# Reading a nanobody interface with a GTA-gp10 family protein

The target is a GTA-gp10 family protein from Sphingomonadales, possibly a single domain of it, and the binder is a nanobody. All structures and binding outcomes here come from prediction, not measurement.

Target sequence: MSDHPANAARGEHELKLGKTCYVLRPSYAAISAAEAKTGHSLMALLRLADASDLSLAHLGVVVAELIRAGAGKGDDLTAGVNAERIAELIFEEGMPHVMARVTICLLDAASGGRTATGEMKPVAEMAIS

Starting nanobody: QVQLVESGGGLVQAGGSLRLSCAASGIISRITVAGWYRQAPGKERELVAGITSKGGATYYADSVKGRFTISRDNAKNTVYLQMNSLKPEDTAVYYCAAFNSSLFLEVYWGQGTQVTVSS

Computed backbone of the complex, before any changes:
């Protein structure tokens, strides 16, 4: 169990897998790792997730990185989750449910409104159009 | 040209209702995944509701669950936020963000619409 509630101001979302409710955090570190490990850009991941075309293996990678970024300080178990094990939990929990939650989390990451740590930027720094 | 236009904001008494609309035009040919954000004075902007392209999967922040409903009308290329049982704490500028399904692969923001809830 993650030991802190999700903080919406940091774009954190809750996701239950098995008996554990994880915090997903779309930080730069999480997104950068997900891009590197999947070979897909953030925008491609968002498109694939929304279309339900993201593979289970890649969904597991993305979710694992988001979980690691959402781990509380000192929560080494959550910070070290394994992507393959996460993919197994996703299969058991239900791919459509998890895919939908990840899609919303990726929209939040792709919005251009967050700092590297996941905090929202002021509106004046975002493009209108 | 790319435009998301929010509308439906205004002044309302606590307990009242408002319906926000986010209509896309120009090169935003299809809204796919979209979200409503809000920012109160002196506070950080937060995602309050999100919806996927198919409309079956939604997200709500805990502070609005049971009171707000996000929905979409794909024929009108519009996303809505129905806000019921409004509280003074809901006072904020509300912004729509939408993922564009066109060739540009971008997330776009509207200009915002003010919602003010008086006690």
């Amino acid at each position: 169990m993650s030991d802190h509630p999700a903080n919406a101001a940091r774009g954190e979302h809750e996701l239950k897998l098995g008996k554990t409710c994880y915090v997903l955090r779309p930080s730069y570190a999480a997104i950068s790792a997900a891009e590197a490990k999947t070979g897909h850009s953030l925008m491609a991941l968002l498109r694939l997730a929304d279309a339900s075309d993201l593979s289970l293996a890649h969904l597991g990678v993305v979710v694992a990185e988001l979980i690691r970024a959402g781990a509380g300080k000192g929560d080494d178990l959550t910070a070290g989750v394994n992507a393959e094990r996460i993919a197994e939990l996703i299969f058991e929990e239900g791919m459509p449910h998890v895919m939908a939650r990840v899609t919303i989390c990726l929209l939040d990451a792709a919005s251009g409104g967050r700092t590297a740590t996941g905090e929202m930027k002021p509106v004046a720094e975002m493009a209108i159009s | 040209q790319v435009q998301l236009v929010e509308s439906g904001g205004g002044l309302v008494q606590a307990g009242g209702s408002l319906r926000l609309s986010c209509a896309a035009s120009g090169i935003i040919s299809r809204i796919t995944v979209a979200g409503w954000y809000r920012q109160a004075p002196g506070k950080e902007r937060e995602l309050v509701a999100g919806i996927t392209s198919k409309g079956g999967a939604t997200y709500y922040a805990d502070s609005v669950k049971g009171r707000f409903t996000i929905s979409r009308d794909n024929a009108k290329n519009t996303v809505y936020l129905q806000m019921n049982s409004l509280k003074p704490e809901d006072t904020a500028v509300y912004y729509c963000a939408a993922f564009n399904s066109s060739l540009f692969l971008e997330v776009y923001w509207g200009q915002g619409t003010q919602v003010t809830v008086s006690s």

Residues are numbered sequentially along each chain, not by an antibody scheme.

The nanobody sits mainly against the target's helices. In CDR1, Val33 rests on target Leu46, Thr103 and Leu107. In CDR2, Ser53 hydrogen-bonds to target Asp50, while Tyr59 lies against target His13 and Ile104. In CDR3, Phe99 covers target Leu46 and Arg47. The framework joins in, with Tyr37 hydrogen-bonding to target Asp108 and Trp109 to the backbone of target Ser111.

Each mutant is compared with its parent, the best design up to that point.

## Phenylalanine in place of Gly50, lysine in place of Tyr59, phenylalanine in place of Tyr108

What do these three substitutions do to binding? They bring a large predicted reduction, and no reliable pose emerges.

In CDR2, Gly50 only grazes target Ile104 and may leave no room for a ring, while lysine removes the aromatic face that Tyr59 offers target His13 and Ile104. Tyr108, in CDR3, has no lasting contact to lose. The blame cannot be divided, and the starting design remains the parent.

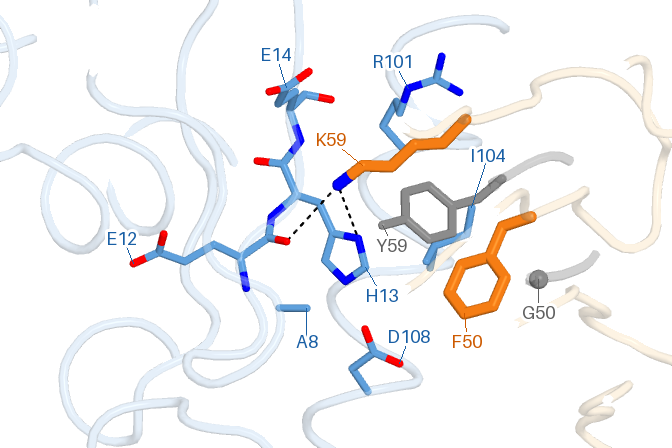
Lysine in place of Tyr59 and phenylalanine in place of Gly50 near target His13 and Ile104, with old side chains gray, new ones orange and target residues blue. Only one of the repeated predictions is pictured each time, with dashes for its possible hydrogen bonds; only those that persist from model to model count as bonds in the text.

## Threonine in place of Gly50

Is threonine alone at position 50 bad news? Yes, predicted binding suffers badly, again without a dependable pose.

Even this modest branched side chain is poorly tolerated. Perhaps space beside target Ile104 is tight, or the nanobody needs glycine's backbone freedom here. Either reading also fits the phenylalanine mutant. Gly50 stays.

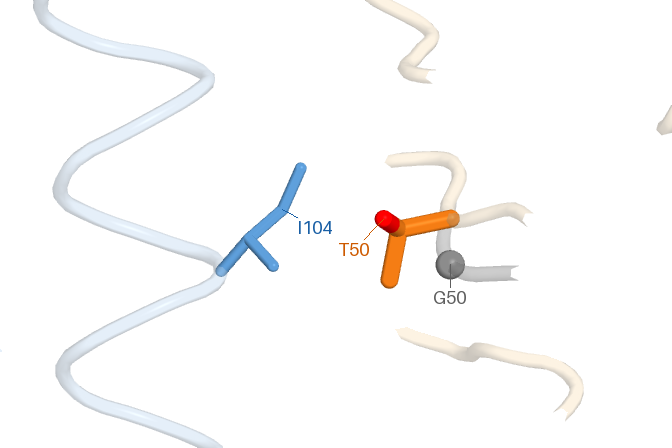
Threonine in place of Gly50, beside target Ile104.

## Proline in place of Val33, leucine in place of Phe99, aspartate in place of Leu105

Does this triple mutant gain or lose affinity? It is predicted to lose affinity and is set aside.

Proline keeps valine's partners and adds target Asp50. Leu99 retains target Leu46, trading target Arg47 for Met43. In CDR3, Leu105 brushes target Met43 and Arg47, whereas aspartate brushes only the methionine, a poor match for a charge. These contacts do not single out a cause.

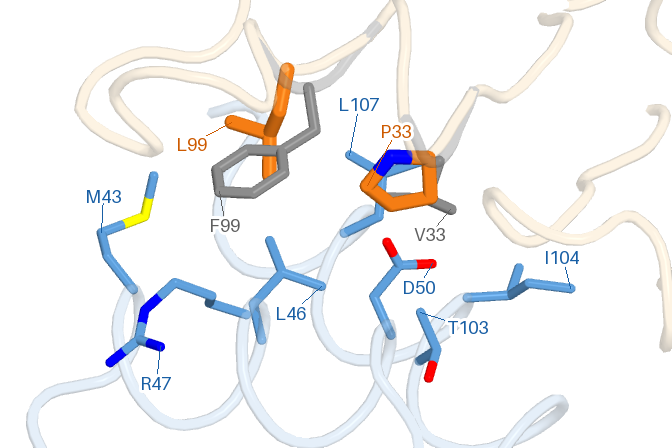
Proline in place of Val33 and leucine in place of Phe99, with target Met43, Leu46, Arg47, Asp50 and Leu107.

## Tryptophan in place of Gly35, isoleucine in place of Ala57, leucine in place of Phe99

Does this combination bind more or less tightly than the parent? Far less tightly, by prediction, and the model cannot place it with confidence.

Gly35 in CDR1 lies just within reach of target Leu107, and Ala57 in CDR2 rests on target Ala100. Enlarging both could crowd the helix, though neither substitution is separated from the other or from Leu99. None is kept.

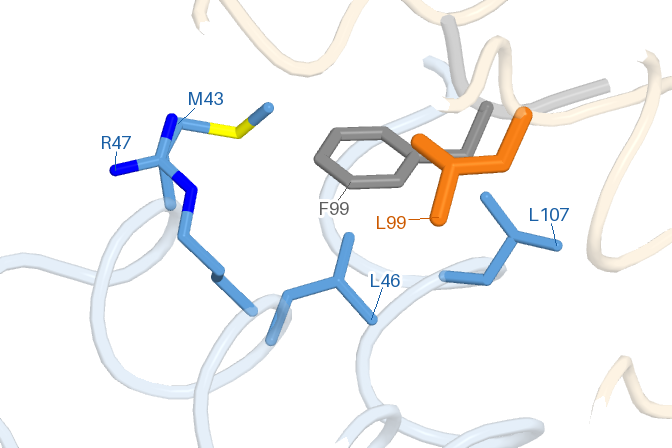
Leucine in place of Phe99, near target Met43, Leu46, Arg47 and Leu107.

## Methionine in place of Ile51, tyrosine in place of Ala57, alanine in place of Tyr59

What follows from these three CDR2 substitutions? Computed binding falls, so the parent stands.

Met51, like isoleucine, only skims target Ile104. Tyr57 reaches beyond target Ala100 to Pro96, but Ala59 loses target His13 and holds only Ile104. The pose shifts, with Val33 leaving target Leu46 for Asp50. A ring at position 57 apparently does not replace one at 59, at least in this combination.

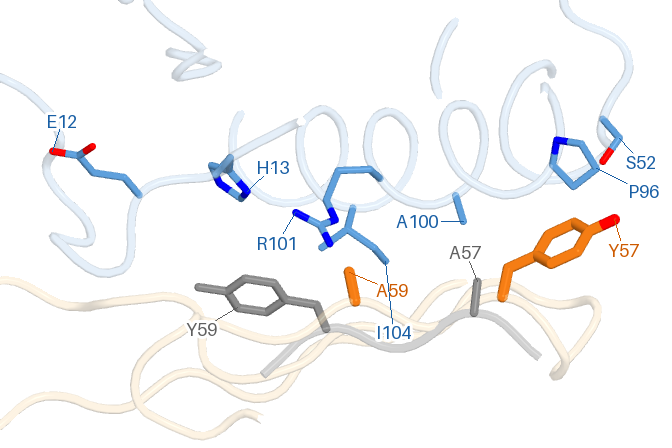
Tyrosine in place of Ala57 and alanine in place of Tyr59, with target His13, Pro96, Ala100 and Ile104.

## Phenylalanine in place of Ser53

Does phenylalanine at position 53 hurt? Yes, predicted binding drops sharply, and no convincing pose is found.

Serine engages target Asp50 through both backbone and side chain. Phenylalanine has no hydroxyl and brings a bulky nonpolar ring toward a carboxylate, which probably explains the loss. Ser53 stays.

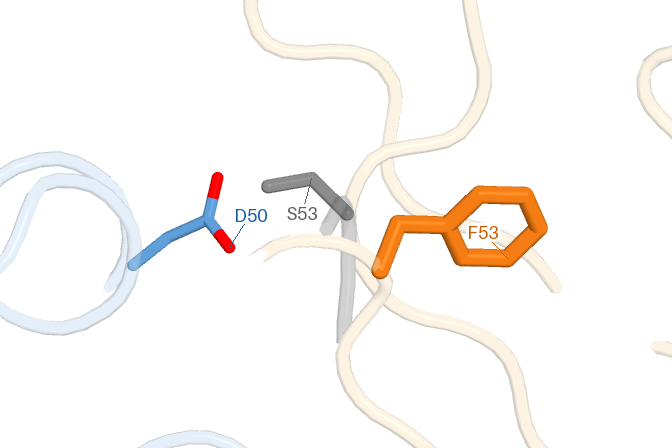
Phenylalanine in place of Ser53, beside target Asp50.

## Asparagine in place of Ile51

Is affinity gained or lost with asparagine at position 51? Neither, as modelled affinity is about the same.

Both side chains make only glancing contact with target Ile104, but the surroundings rearrange. Ser53 loses its hydrogen bonds to target Asp50 while the nanobody's Thr32 gains one. Val33 exchanges target Leu46 for Ile104, and framework Leu47 meets target Asp108. The gains seem to offset the losses, and the parent is retained.

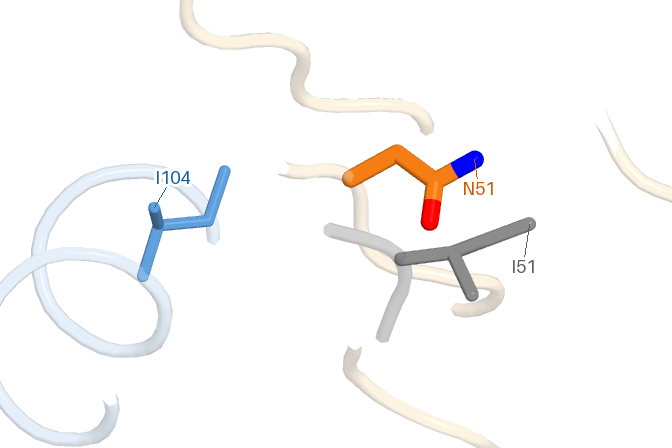
Asparagine in place of Ile51, near target Ile104.

## Phenylalanine in place of Tyr59

Does phenylalanine at position 59 make for a tighter or looser complex? The prediction is about equally tight.

Phenylalanine lies against target His13 and Ile104 just as tyrosine does, suggesting that the ring matters more than the hydroxyl. With no gain, Tyr59 stays.

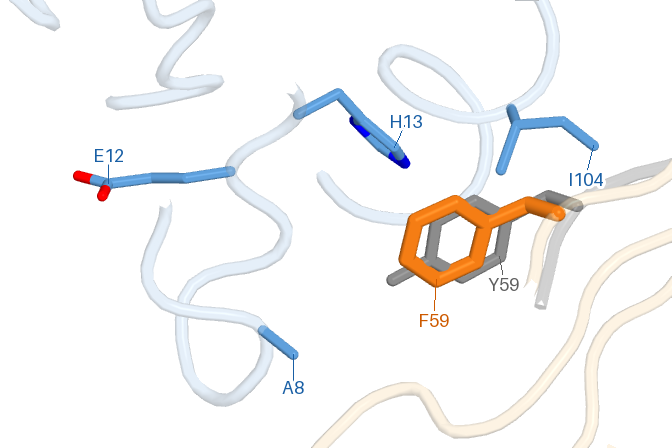
Phenylalanine in place of Tyr59, with target His13 and Ile104.

## Glycine in place of Leu103

What does glycine at position 103 do to binding? It gives a predicted improvement, and this mutant becomes the parent.

Neither residue at this CDR3 position holds a steady contact with the target, so contacts do not explain the gain. Glycine may let the loop settle more comfortably, but that is conjecture.

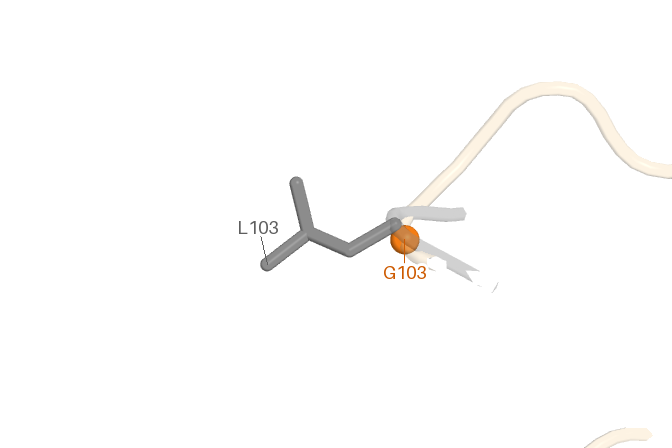
Glycine in place of the nanobody's Leu103, with no target residue close enough to draw.

## Proline in place of Val33

Is proline at position 33 bad news on its own? Yes, computed binding is far weaker, and the pose becomes uncertain.

Valine fits against target Leu46, Thr103 and Leu107. Proline is also small and nonpolar, but its ring constrains the backbone and may distort CDR1. It could therefore have contributed to the earlier triple mutant's decline. Val33 stays.

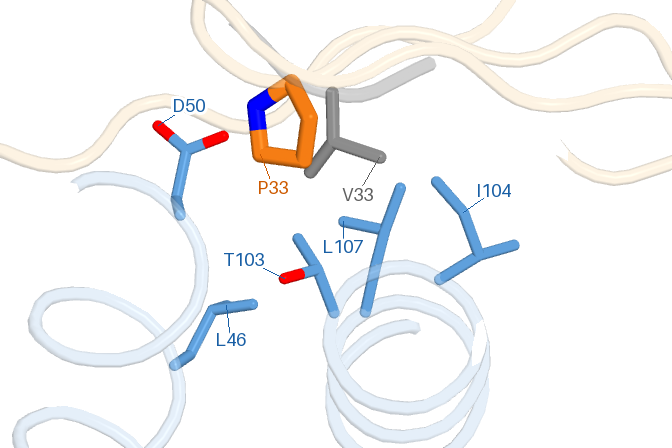
Proline in place of Val33, with target Leu46, Asp50, Thr103 and Leu107.

## Arginine in place of Lys54, serine in place of Gly56, leucine in place of Phe99

Does this trio raise or lower affinity? It raises predicted affinity, and all three substitutions join Gly103 in the new parent.

Leu99 keeps target Leu46 and Arg47 and adds Met43, so an aliphatic side chain seems to suit this patch. In CDR2, Lys54 grazes target Ala51 and Ser52, while arginine grazes only the latter. Ser56 lightly meets target Ala100, where glycine had no steady contact.

Elsewhere, Val33 gains a backbone hydrogen bond to target Asp50, Thr58 settles on target Ala100, and framework Glu44 meets target Met120. The credit belongs to the set, since no substitution is isolated.

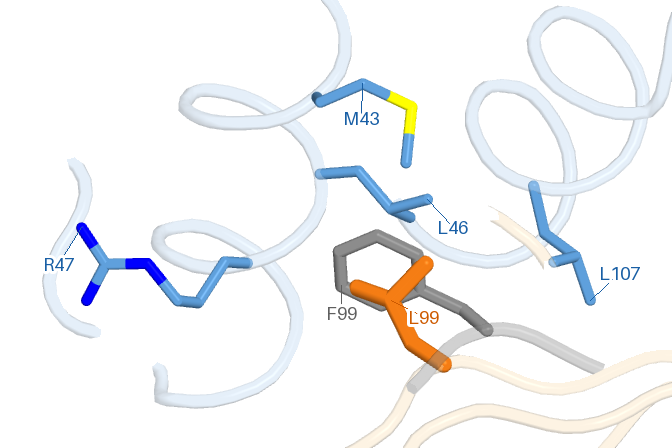
Leucine in place of Phe99, with target Met43, Leu46, Arg47 and Leu107.

## Proline in place of Val33, alongside Arg54, Ser56 and Leu99

Does the proline mutant of this parent bind more or less tightly? Much less tightly, according to the model, so valine is retained.

Proline still touches target Asp50 and Thr103 but loses Leu46 and Leu107. The backbone hydrogen bond to target Asp50 also disappears, consistent with proline's lack of an amide hydrogen. Farther away, Tyr37 gains target Met120, while Glu44 loses it and Arg45 loses its bond to the backbone of target Gly112.

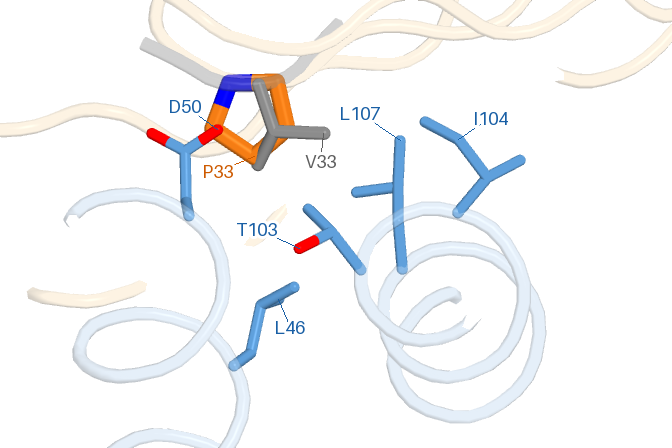
Proline in place of Val33, near target Leu46, Asp50, Thr103 and Leu107.

## Leucine in place of Tyr59

What is the effect of leucine at position 59? Predicted binding is reduced, and the parent is unchanged.

Leucine keeps target His13 and Ile104 and even adds Arg101. However, Val33 loses its backbone bond to target Asp50, Arg45 its bond to target Gly112, and Leu47 its contact with target Asp108. A flat ring may seat the whole nanobody better, which fits the neutral phenylalanine and the weaker lysine and alanine combinations.

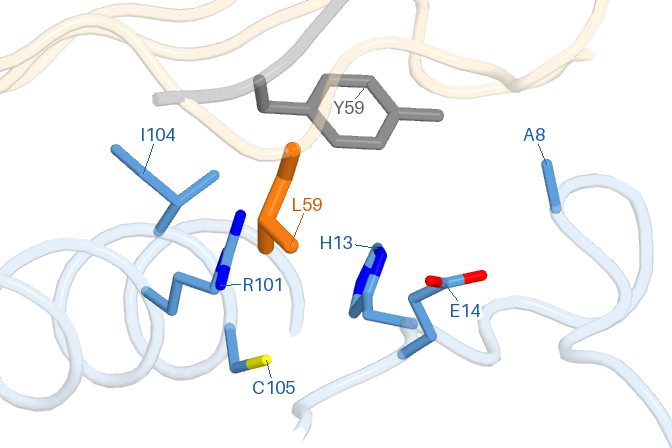
Leucine in place of Tyr59, with target His13, Arg101 and Ile104.

## Leucine in place of Arg54, phenylalanine in place of Tyr59, asparagine in place of Val107

Do these substitutions spell trouble? Yes, predicted binding suffers greatly, and they are dropped.

Leu54 grazes target Ser52 as arginine does, and Phe59 keeps tyrosine's partners. In CDR3, Asn107 gives up valine's nonpolar contact with target Leu107 and Ala110 for a hydrogen bond to the backbone of target Ser111. Ala57 and Leu105 gain contacts, but Val33 loses its bond to target Asp50, and Thr58 leaves target Ala100 and Arg101. The lost valine is a plausible cause, though it is not tested alone.

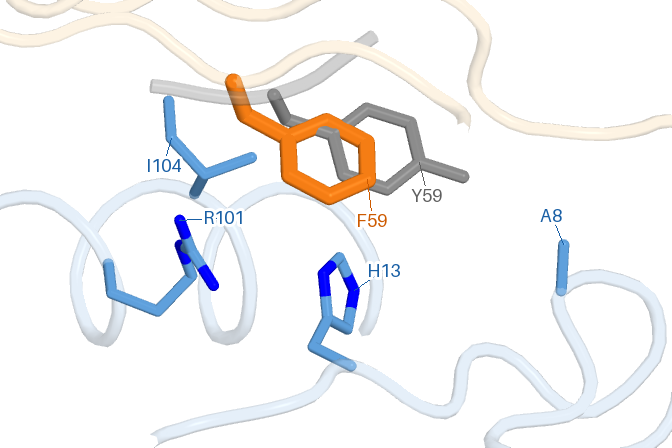
Phenylalanine in place of Tyr59, near target His13, Arg101 and Ile104.

## Leucine in place of Ser53

Does leucine at position 53 gain or lose affinity? It loses a great deal of modelled affinity, so serine stays.

Leucine preserves a backbone hydrogen bond to target Asp50 but loses serine's other bonds to that residue. Ala57 gains target Ala100, while Thr58 and Arg45 lose contacts. As with phenylalanine, a larger nonpolar side chain appears ill suited to the aspartate.

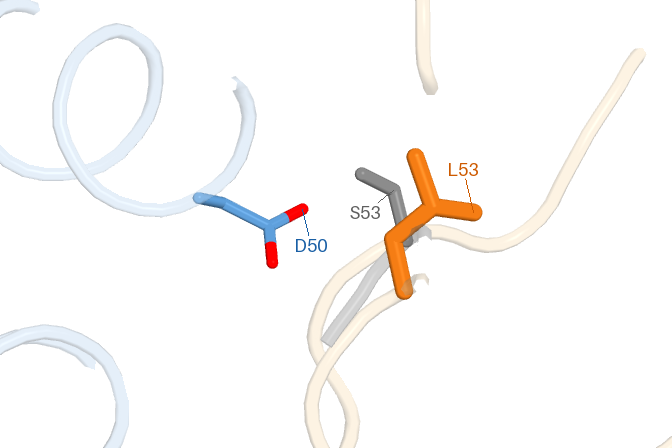
Leucine in place of Ser53, beside target Asp50.

## What this target asks of a binder

The best design carries arginine in place of Lys54, serine in place of Gly56, leucine in place of Phe99 and glycine in place of Leu103. Its predicted binding is far better than the starting design's, with moderate confidence in the interface.

Final nanobody: QVQLVESGGGLVQAGGSLRLSCAASGIISRITVAGWYRQAPGKERELVAGITSRGSATYYADSVKGRFTISRDNAKNTVYLQMNSLKPEDTAVYYCAALNSSGFLEVYWGQGTQVTVSS

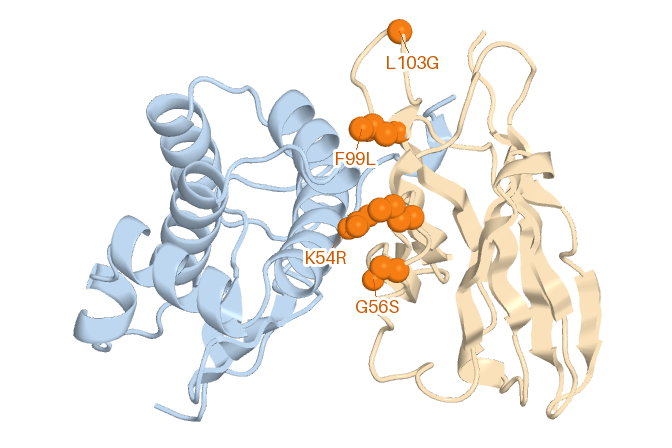
The whole final complex, with the target pale blue, the binder pale orange and side chains that differ from the start as orange spheres.

The predictions favor nonpolar side chains against the helices: Val33 on target Leu46, Thr103 and Leu107, Leu99 on target Met43, Leu46 and Arg47, and probably Val107 on target Leu107 and Ala110. They also favor small, polar Ser53 at target Asp50, an aromatic ring at position 59 against target His13 and Ile104, and glycine at nanobody positions 50 and 103. Framework hydrogen bonds from Tyr37 to target Asp108, and from Arg45 to target Ser111 and Gly112, round out the interface, though neither position is varied.

The models argue against proline at nanobody position 33, added bulk at 50, large nonpolar side chains at 53 and loss of the ring at 59.